# Fitting a minibinder to the leucines and charges of VapC

A protein surface that mixes greasy and charged side chains poses a chemical dilemma. Covering its leucines frees them from water, but covering a nearby charge is costly unless the binder supplies a partner. The site explored here, on the bacterial ribonuclease VapC, is such a surface, and a 63-residue minibinder meets it mainly with its first and third helices. All structures and outcomes are computed, so each verdict describes a predicted interface that no experiment has tested.

Target sequence: MAKWVLDASAVLALLANERGAEQVQAALGSAVISAVNLAEVLAKLSDRGATVAELRLVRTSLDIEVRSFGERAALRASTLRGTTKSFGLSIGDRACLALALEEGLPALTTDRAWSALDVGVDVRSLR

Starting binder: MELTEEEKERIRAERVMPNYIELLILNGMSEEDATAKVNKLVDEEGAGSHGLLVDIYDFLMSR

Here is the predicted structure of the unmutated complex.
Amino acid sequence: MAKWVLDASAVLALLANERGAEQVQAALGSAVISAVNLAEVLAKLSDRGATVAELRLVRTSLDIEVRSFGERAALRASTLRGTTKSFGLSIGDRACLALALEEGLPALTTDRAWSALDVGVDVRSLR
Amino acid sequence: MELTEEEKERIRAERVMPNYIELLILNGMSEEDATAKVNKLVDEEGAGSHGLLVDIYDFLMSR
């Protein structure tokens, strides 16, 4: 049973062994991530020239469940624009929050600004 | 009977090991050195599977 939703920044902190990596590691086996956020993580590797096989190697090594981003998620993410507009959140950030709302789970991120969001999601900042 | 989290982590690492060893060889490391490196990451790190993941990411981002 899932206990956390991770955004891309949390996963990148784990991969780069940055501050907060230990918390992400502890959460990973019970965490979910939106496919949008997974795409953002893998894009970092693609920007460095990673092949599909290399991306698959990283994906296989990363013990996290992935949730598709479909029509319901898109609608929910869109409803968040009004309440998050002043925070400058990306579509990936809103996808993460939409997933957290749908699952009724806390979101784990490195972005301290998320703690000020009033969108009905329990946000835990790694920093 | 359920596997412990540690047993699950080792099984996952063992699925990844051959592919990472091959990647290292293709990038110029001897088979002996690649195998020893990957075995050490899995066997000696308390977070063996996470150590492997971090090493893969670092390798791909630094080459």
């Amino acid at each position: 049973m899932a206990k956390w939703v991770l955004d891309a920044s949390a996963v990148l902190a784990l991969l780069a062994n940055e501050r907060g990596a230990e918390q992400v590691q502890a959460a990973l086996g019970s965490a979910v991530i939106s496919a949008v956020n997974l795409a953002e993580v893998l894009a970092k590797l693609s920007d460095r020239g990673a092949t599909v096989a290399e991306l698959r190697l990283v994906r296989t090594s990363l013990d996290i469940e992935v949730r598709s981003f479909g029509e319901r998620a898109a609608l929910r993410a869109s409803t968040l624009r009004g309440t998050t507009k002043s925070f400058g959140l990306s579509i990936g950030d809103r996808a993460c929050l939409a997933l957290a709302l749908e699952e009724g789970l806390p979101a784990l991120t490195t972005d301290r600004a998320w703690s000020a969001l009033d969108v009905g999601v329990d946000v835990r900042s790694l920093r | 009977m359920e596997l412990t989290e540690e047993e699950k982590e080792r099984i996952r690492a063992e699925r990844v090991m051959p592919n990472y060893i091959e990647l290292l060889i293709l990038n110029g490391m001897s088979e002996e050195d690649a195998t020893a490196k990957v075995n050490k990451l899995v066997d000696e790190e308390g977070a063996g599977s996470h150590g492997l993941l971090v090493d893969i990411y670092d390798f791909l981002m630094s080459r």

Changes always refer to the binder. Each design is built on and compared with the current lead, initially the starting binder.

## 1. Y20P and R63M

Y20, in helix 1, rests against target L57, while R63, at the binder's tail, forms a salt bridge with target E54. What happens when they become proline and methionine?

The modelled interface deteriorates sharply, and no reliable bound arrangement emerges. Proline can disrupt a helix and methionine cannot pair with a charge, so either could be responsible.

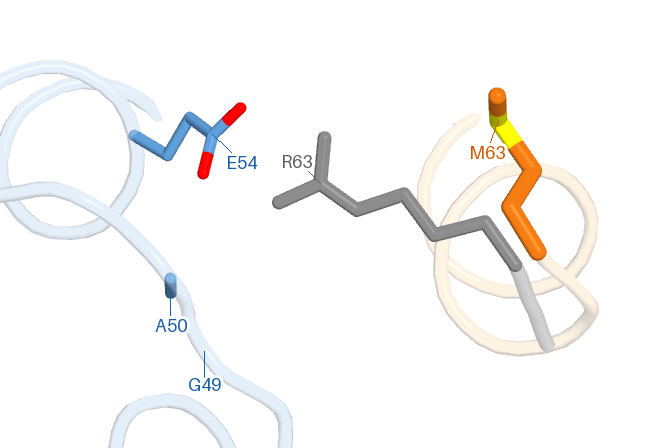
R63M, laid onto the earlier design's pose near target G49, A50 and E54, with the old side chain gray, the new one orange and the target's residues blue. These views use one predicted model apiece and draw its polar contacts as dashes; the text goes by what most predictions agree on, which may be fewer bonds.

## 2. R12N and Y57L

R12, in helix 1, pairs with target D63, and Y57, in helix 3, covers target L15, A16 and L45. How do shorter side chains fare?

The pair is predicted to be tolerated, and the lead stays. N12 has no lasting contact, and L57 keeps only target L15 and A16. Binder N19 gains hydrogen bonds to target T60 and S61, which may offset the losses.

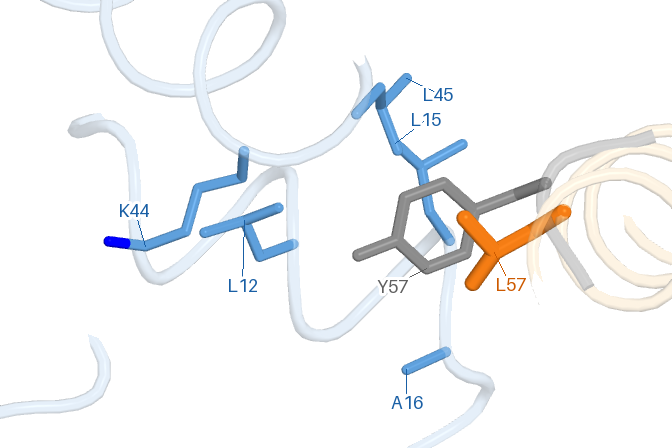
Y57L beside target L12, L15, A16, K44 and L45.

## 3. L60A and R63W

L60, in helix 3, lies against target L45 and E54, the salt-bridge partner of binder R63. Can a small alanine and a bulky tryptophan take their places?

This is expected to reduce affinity greatly. Both new residues merely graze the target, and binder R12 loses its bridge to target D63. Lost leucine packing and lost charge pairing probably contribute, though their shares cannot be separated.

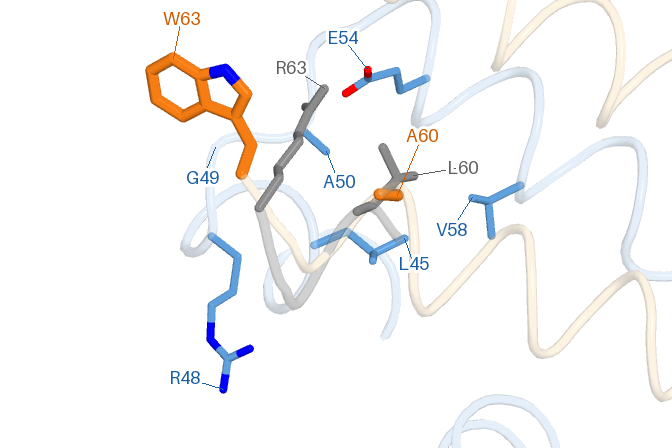
L60A and R63W near target L45, R48, G49, A50, E54 and V58.

## 4. R63N

Here only the arginine paired with target E54 changes. Is a neutral, polar asparagine enough?

The modelled interaction gets much weaker. N63 just brushes target R48, and new hydrogen bonds elsewhere do not compensate. Asparagine is probably too short to reach the glutamate, and this single change shows how much the prediction depends on the tail.

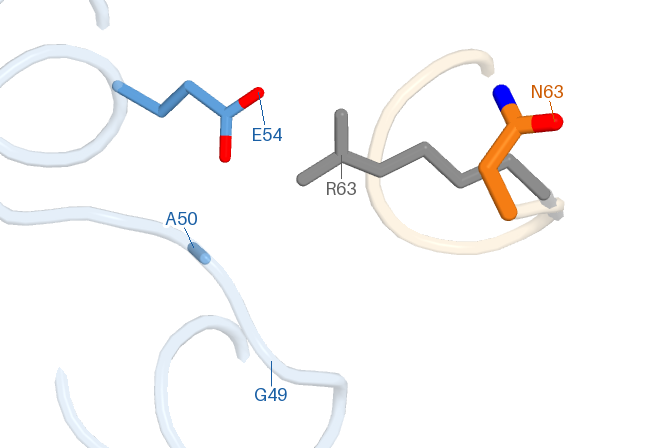
R63N near target G49, A50 and E54.

## 5. R15I and V16I

In helix 1, R15 skims target T60, while V16 contacts target L57, T60 and S61. What do neighbouring isoleucines do here?

They are expected to enhance affinity greatly, and this design becomes the current lead. I15 still only skims target T60, I16 touches target T60 and S61, and binder K8 replaces R12 as the partner of target D63. These contacts do not explain so large a gain, and neither change can be credited alone.

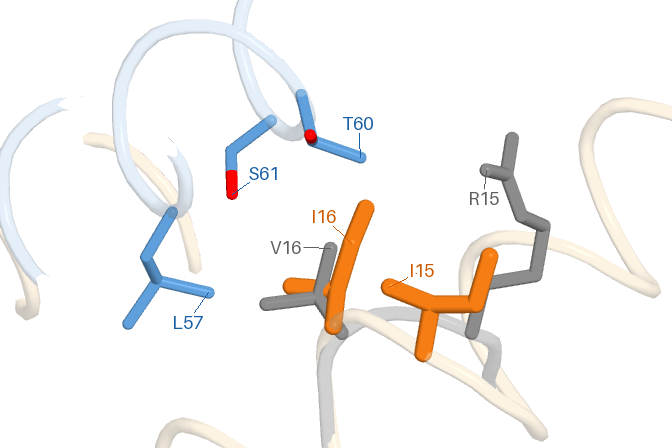
V16I and R15I beside target L57, T60 and S61.

## 6. E22Q

E22, in helix 1, has no stable contact with the target. Does removing its charge matter?

The change is predicted to be harmless but brings no gain, so it is not kept. Q22 reaches target L57 and binder N19 gains hydrogen bonds, while the bridge from binder K8 to target D63 disappears. Gains and losses may simply cancel.

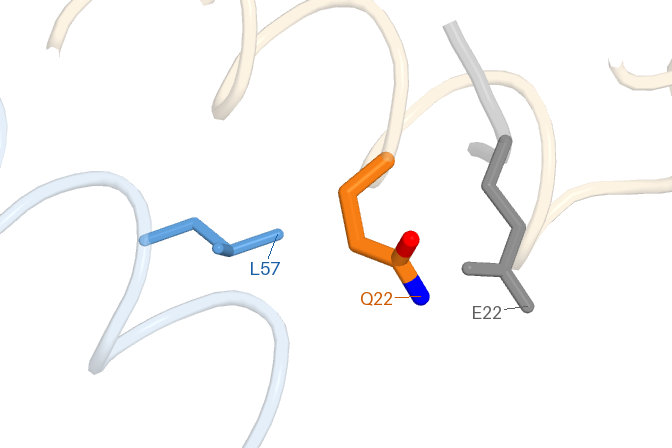
E22Q beside target L57.

## 7. I56M

I56, in helix 3, sits against target L57. How does an unbranched methionine compare?

The modelled interface improves, and M56 enters the current lead. It touches both target L57 and V58, while binder N19 gains hydrogen bonds to target T60 and S61. A longer, flexible hydrophobic chain plausibly fits this greasy patch better.

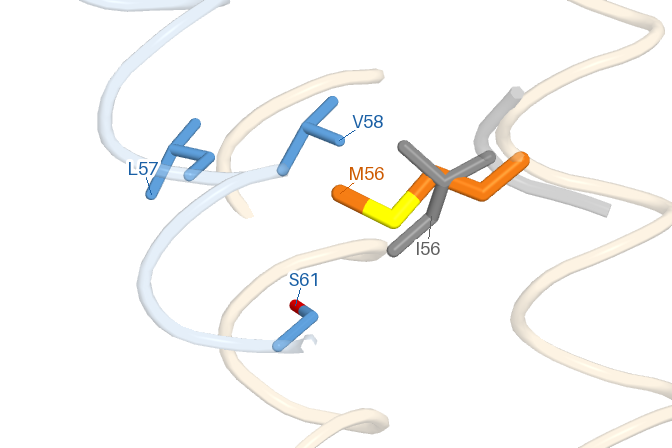
I56M beside target L57, V58 and S61.

## 8. L23F and R63Y

L23, in helix 1, contacts target E54 and L57. R63 now hydrogen-bonds to the backbone of target G49 as well as pairing with target E54. What if both become aromatic?

The predicted interaction is about as strong as before, and the lead stands. F23 retains only target E54, while Y63 lies along target R48, G49 and E54 and hydrogen-bonds to the glutamate. This suggests that a long, neutral donor can stand in for the salt bridge.

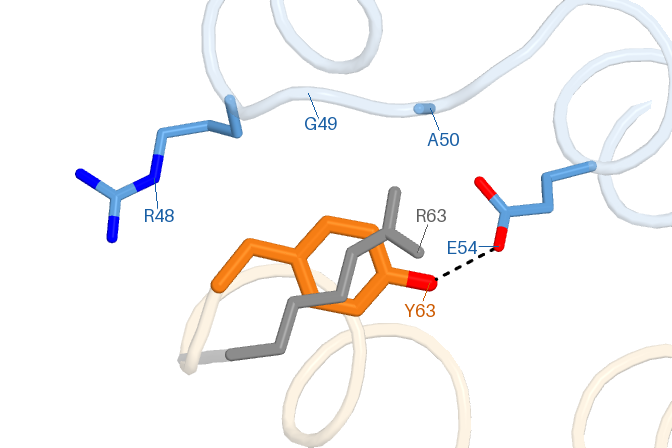
R63Y beside target R48, G49, A50 and E54.

## 9. V54L and R63N

V54, in helix 3, touches target N17, and R63 engages target G49 and E54. What follows from lengthening the first and shortening the second?

The combination is predicted to be harmful. L54 adds contact with target A16, but N63 loses both polar links. Given its earlier result alone, the asparagine is the likelier cause.

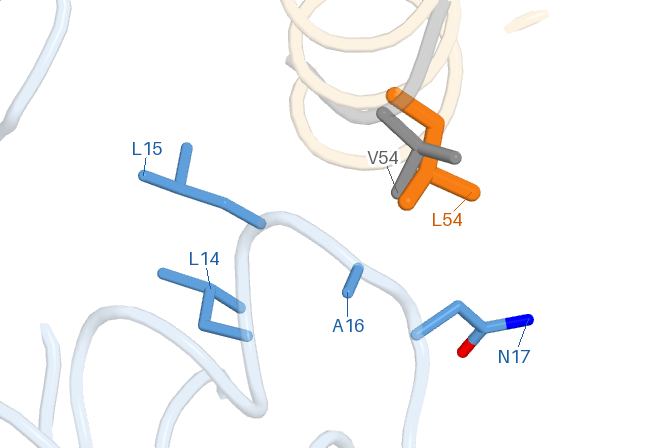
V54L beside target L14, L15, A16 and N17.

## 10. L23Y

Binder L23 lies against target E54 and L57. How does tyrosine serve in this spot?

It is predicted to be severely damaging. Y23 touches the same residues, although binder M61 loses target K44 and L45. The contacts leave the size of the drop unexplained. Since phenylalanine was tolerated, albeit alongside another change, the hydroxyl may be hard to accommodate.

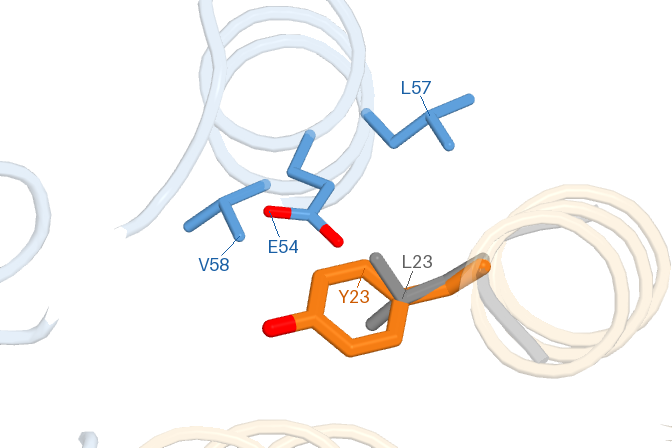
L23Y beside target E54, L57 and V58.

## 11. A13V and E32K

Neither A13 in helix 1 nor E32 in helix 2 keeps contact with the target. Does a larger side chain at one and a reversed charge at the other make any difference?

The modelled interaction gets stronger, and both changes join the current lead. Neither new residue settles against the target, so contacts offer no explanation. An indirect effect on the binder's shape or charge is possible.

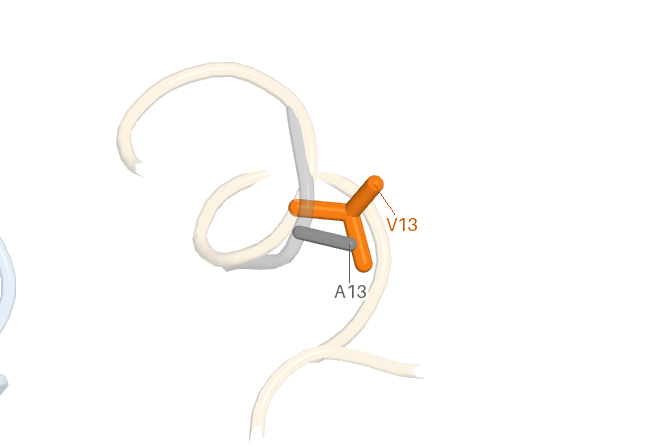
A13V, with no target residue close enough to be drawn.

## 12. N19Q and L26I

In helix 1, N19 touches target L57 and hydrogen-bonds to target T60 and S61, while L26 grazes target A53, E54 and L57. What comes of a longer amide and an isoleucine?

Predicted affinity holds level, and the lead is unchanged. Q19 gives up the hydrogen bonds but lies against target L57 and T60, and I26 meets target E54. Packing may make up for the missing bonds.

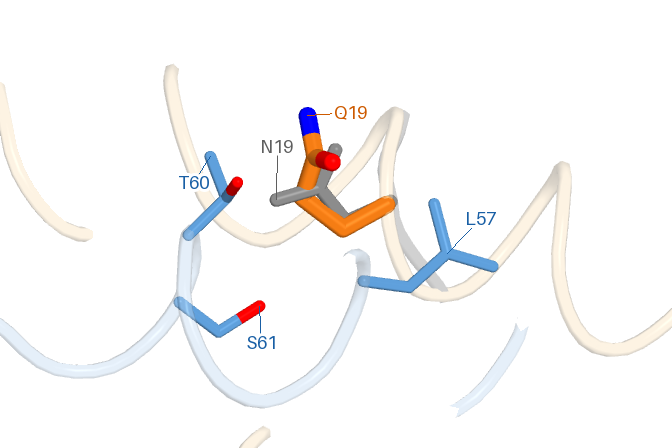
N19Q beside target L57, T60 and S61.

## 13. H50T and Y57M

In helix 3, H50 touches target L14 and Q25 and hydrogen-bonds to the backbone of the former. Y57 spans target L12, L15, A16 and L45. How does the design fare without these rings?

The modelled interface deteriorates. T50 bonds to target E22 instead, and M57 holds target L15, L45 and V58 but loses L12 and A16. Leucine at binder position 57 was tolerated earlier, so the lost backbone bond may matter, though neither change is isolated.

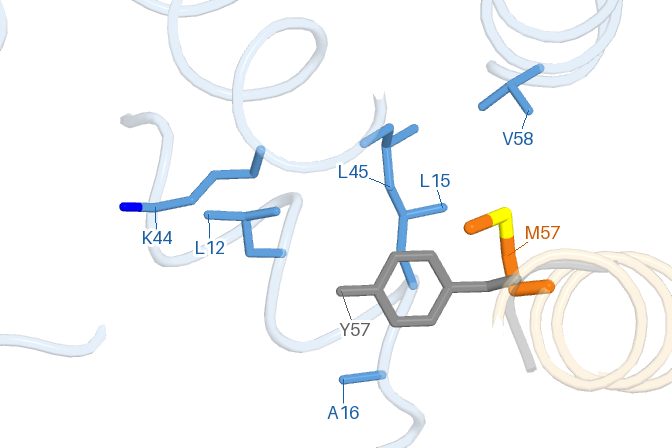
Y57M among target L12, L15, A16, K44, L45 and V58.

## 14. S49L and S62W

At opposite ends of helix 3, S49 hydrogen-bonds to target Q25 and S62 brushes target R48. What does hydrophobic bulk do at these edges?

It is predicted to be tolerated, without displacing the lead. L49 loses the hydrogen bond and only grazes target L28, while W62 lies against target R48. Binder R12 also loses contacts, so this looks like an even exchange.

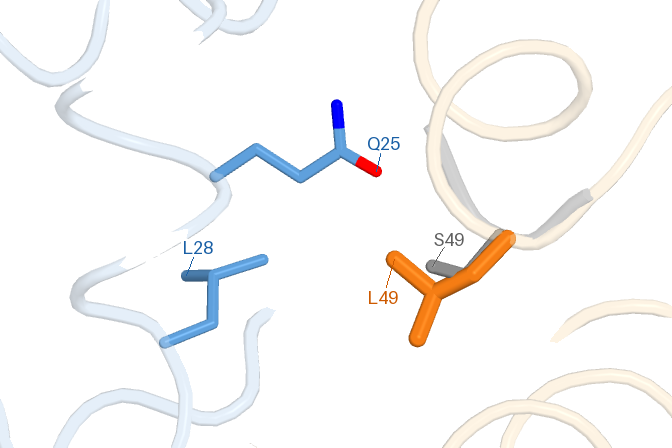
S49L near target Q25 and L28.

## 15. N19A and E22L

N19 bonds to target T60 and S61, and in the current lead both it and E22 touch target L57. Do nonpolar replacements suit that leucine?

A large reduction in affinity is expected. A19 and L22 make only glancing contact. Glutamine was tolerated at position 19 without the hydrogen bonds, so alanine's loss of packing as well may be the problem, though L22 could contribute.

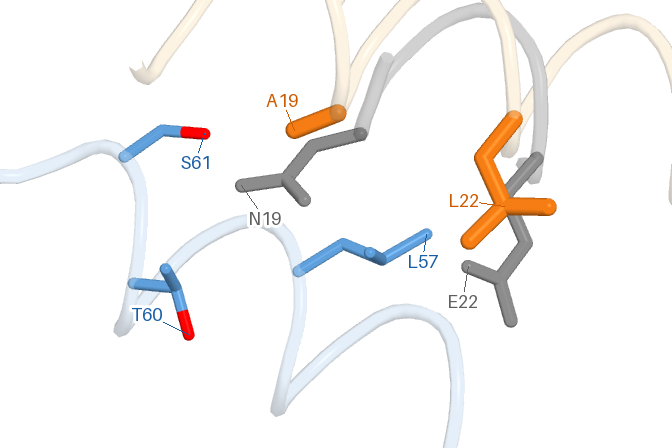
N19A and E22L near target L57, T60 and S61.

## 16. I16T and D33E

I16 rests on target S61, while D33, in helix 2, has no regular partner on the target. What is the effect of threonine and glutamate?

The pair is predicted to be harmless, and the lead remains. T16 still touches target S61, and E33 stays clear. Threonine is branched like isoleucine, so shape may count for more than greasiness beside this serine.

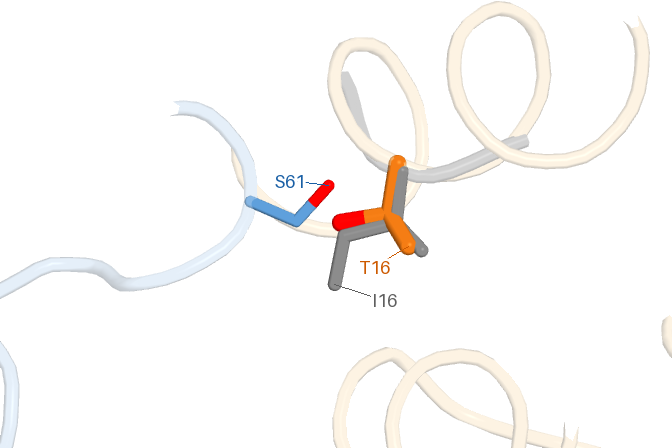
I16T beside target S61.

## 17. V54N and R63K

V54 contacts target N17, and R63 links to target G49 and E54. How do asparagine and lysine compare?

The modelled interface is about as good as before, and neither change is adopted. N54 keeps target N17 and adds a hydrogen bond to the backbone of target L15. K63 loses the backbone bond but preserves the salt bridge, probably the more important link.

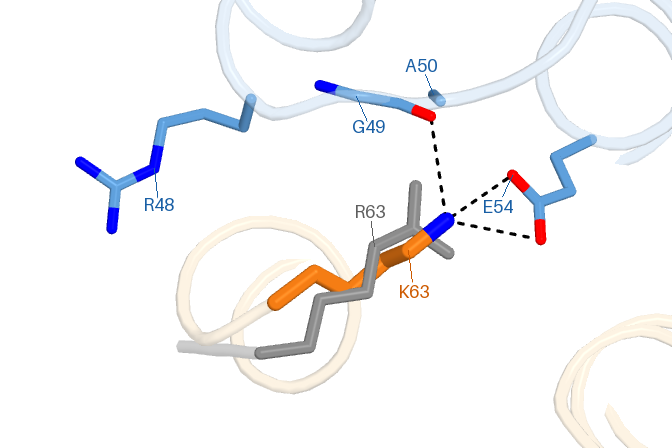
R63K beside target R48, G49, A50 and E54.

## What this target asks of a binder

The best design is number 11, which carries A13V, R15I, V16I, E32K and I56M. Its modelled interface is confidently placed and much better than that of the starting binder.

Final binder: MELTEEEKERIRVEIIMPNYIELLILNGMSEKDATAKVNKLVDEEGAGSHGLLVDMYDFLMSR

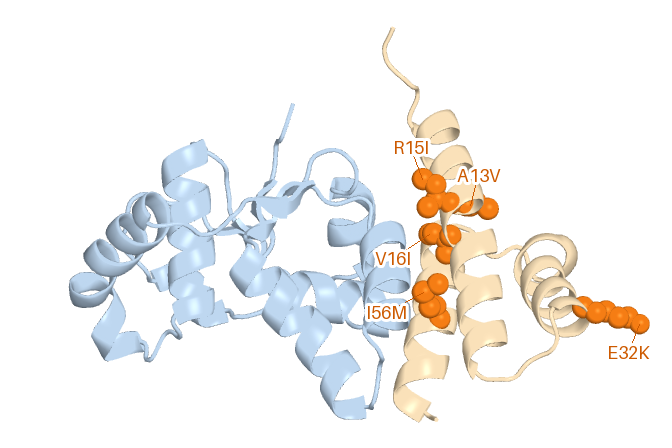
The final complex, with the target pale blue, the binder pale orange and side chains that differ from the start as orange spheres.

The predictions favor a hydrophobic face on helix 3. Binder L53, Y57 and L60 cover the patch around target L15 and L45, flexible M56 reaches target V58, and M61 meets target K44 and R48. On helix 1, they favor leucine at position 23 and a branched residue at 16. The isoleucines at 15 and 16 arrive together with the largest predicted gain, for unclear reasons, and V13 and K32 help as a pair without steady contact.

Around this core, the models favor polar groups with enough reach. Binder position 63 needs to engage target E54, as arginine does and as lysine and tyrosine do in tolerated pairs. An amide at 19 suits target L57, T60 and S61, and H50 bonds to the backbone of target L14. The bridge from binder R12 to target D63 appears more dispensable.

The predictions most clearly disfavor asparagine at binder position 63 and tyrosine at 23. Proline at 20, alanine at 19 or 60, leucine at 22, and losing the rings at 50 and 57 together also call for caution, though the evidence for each comes only from paired changes.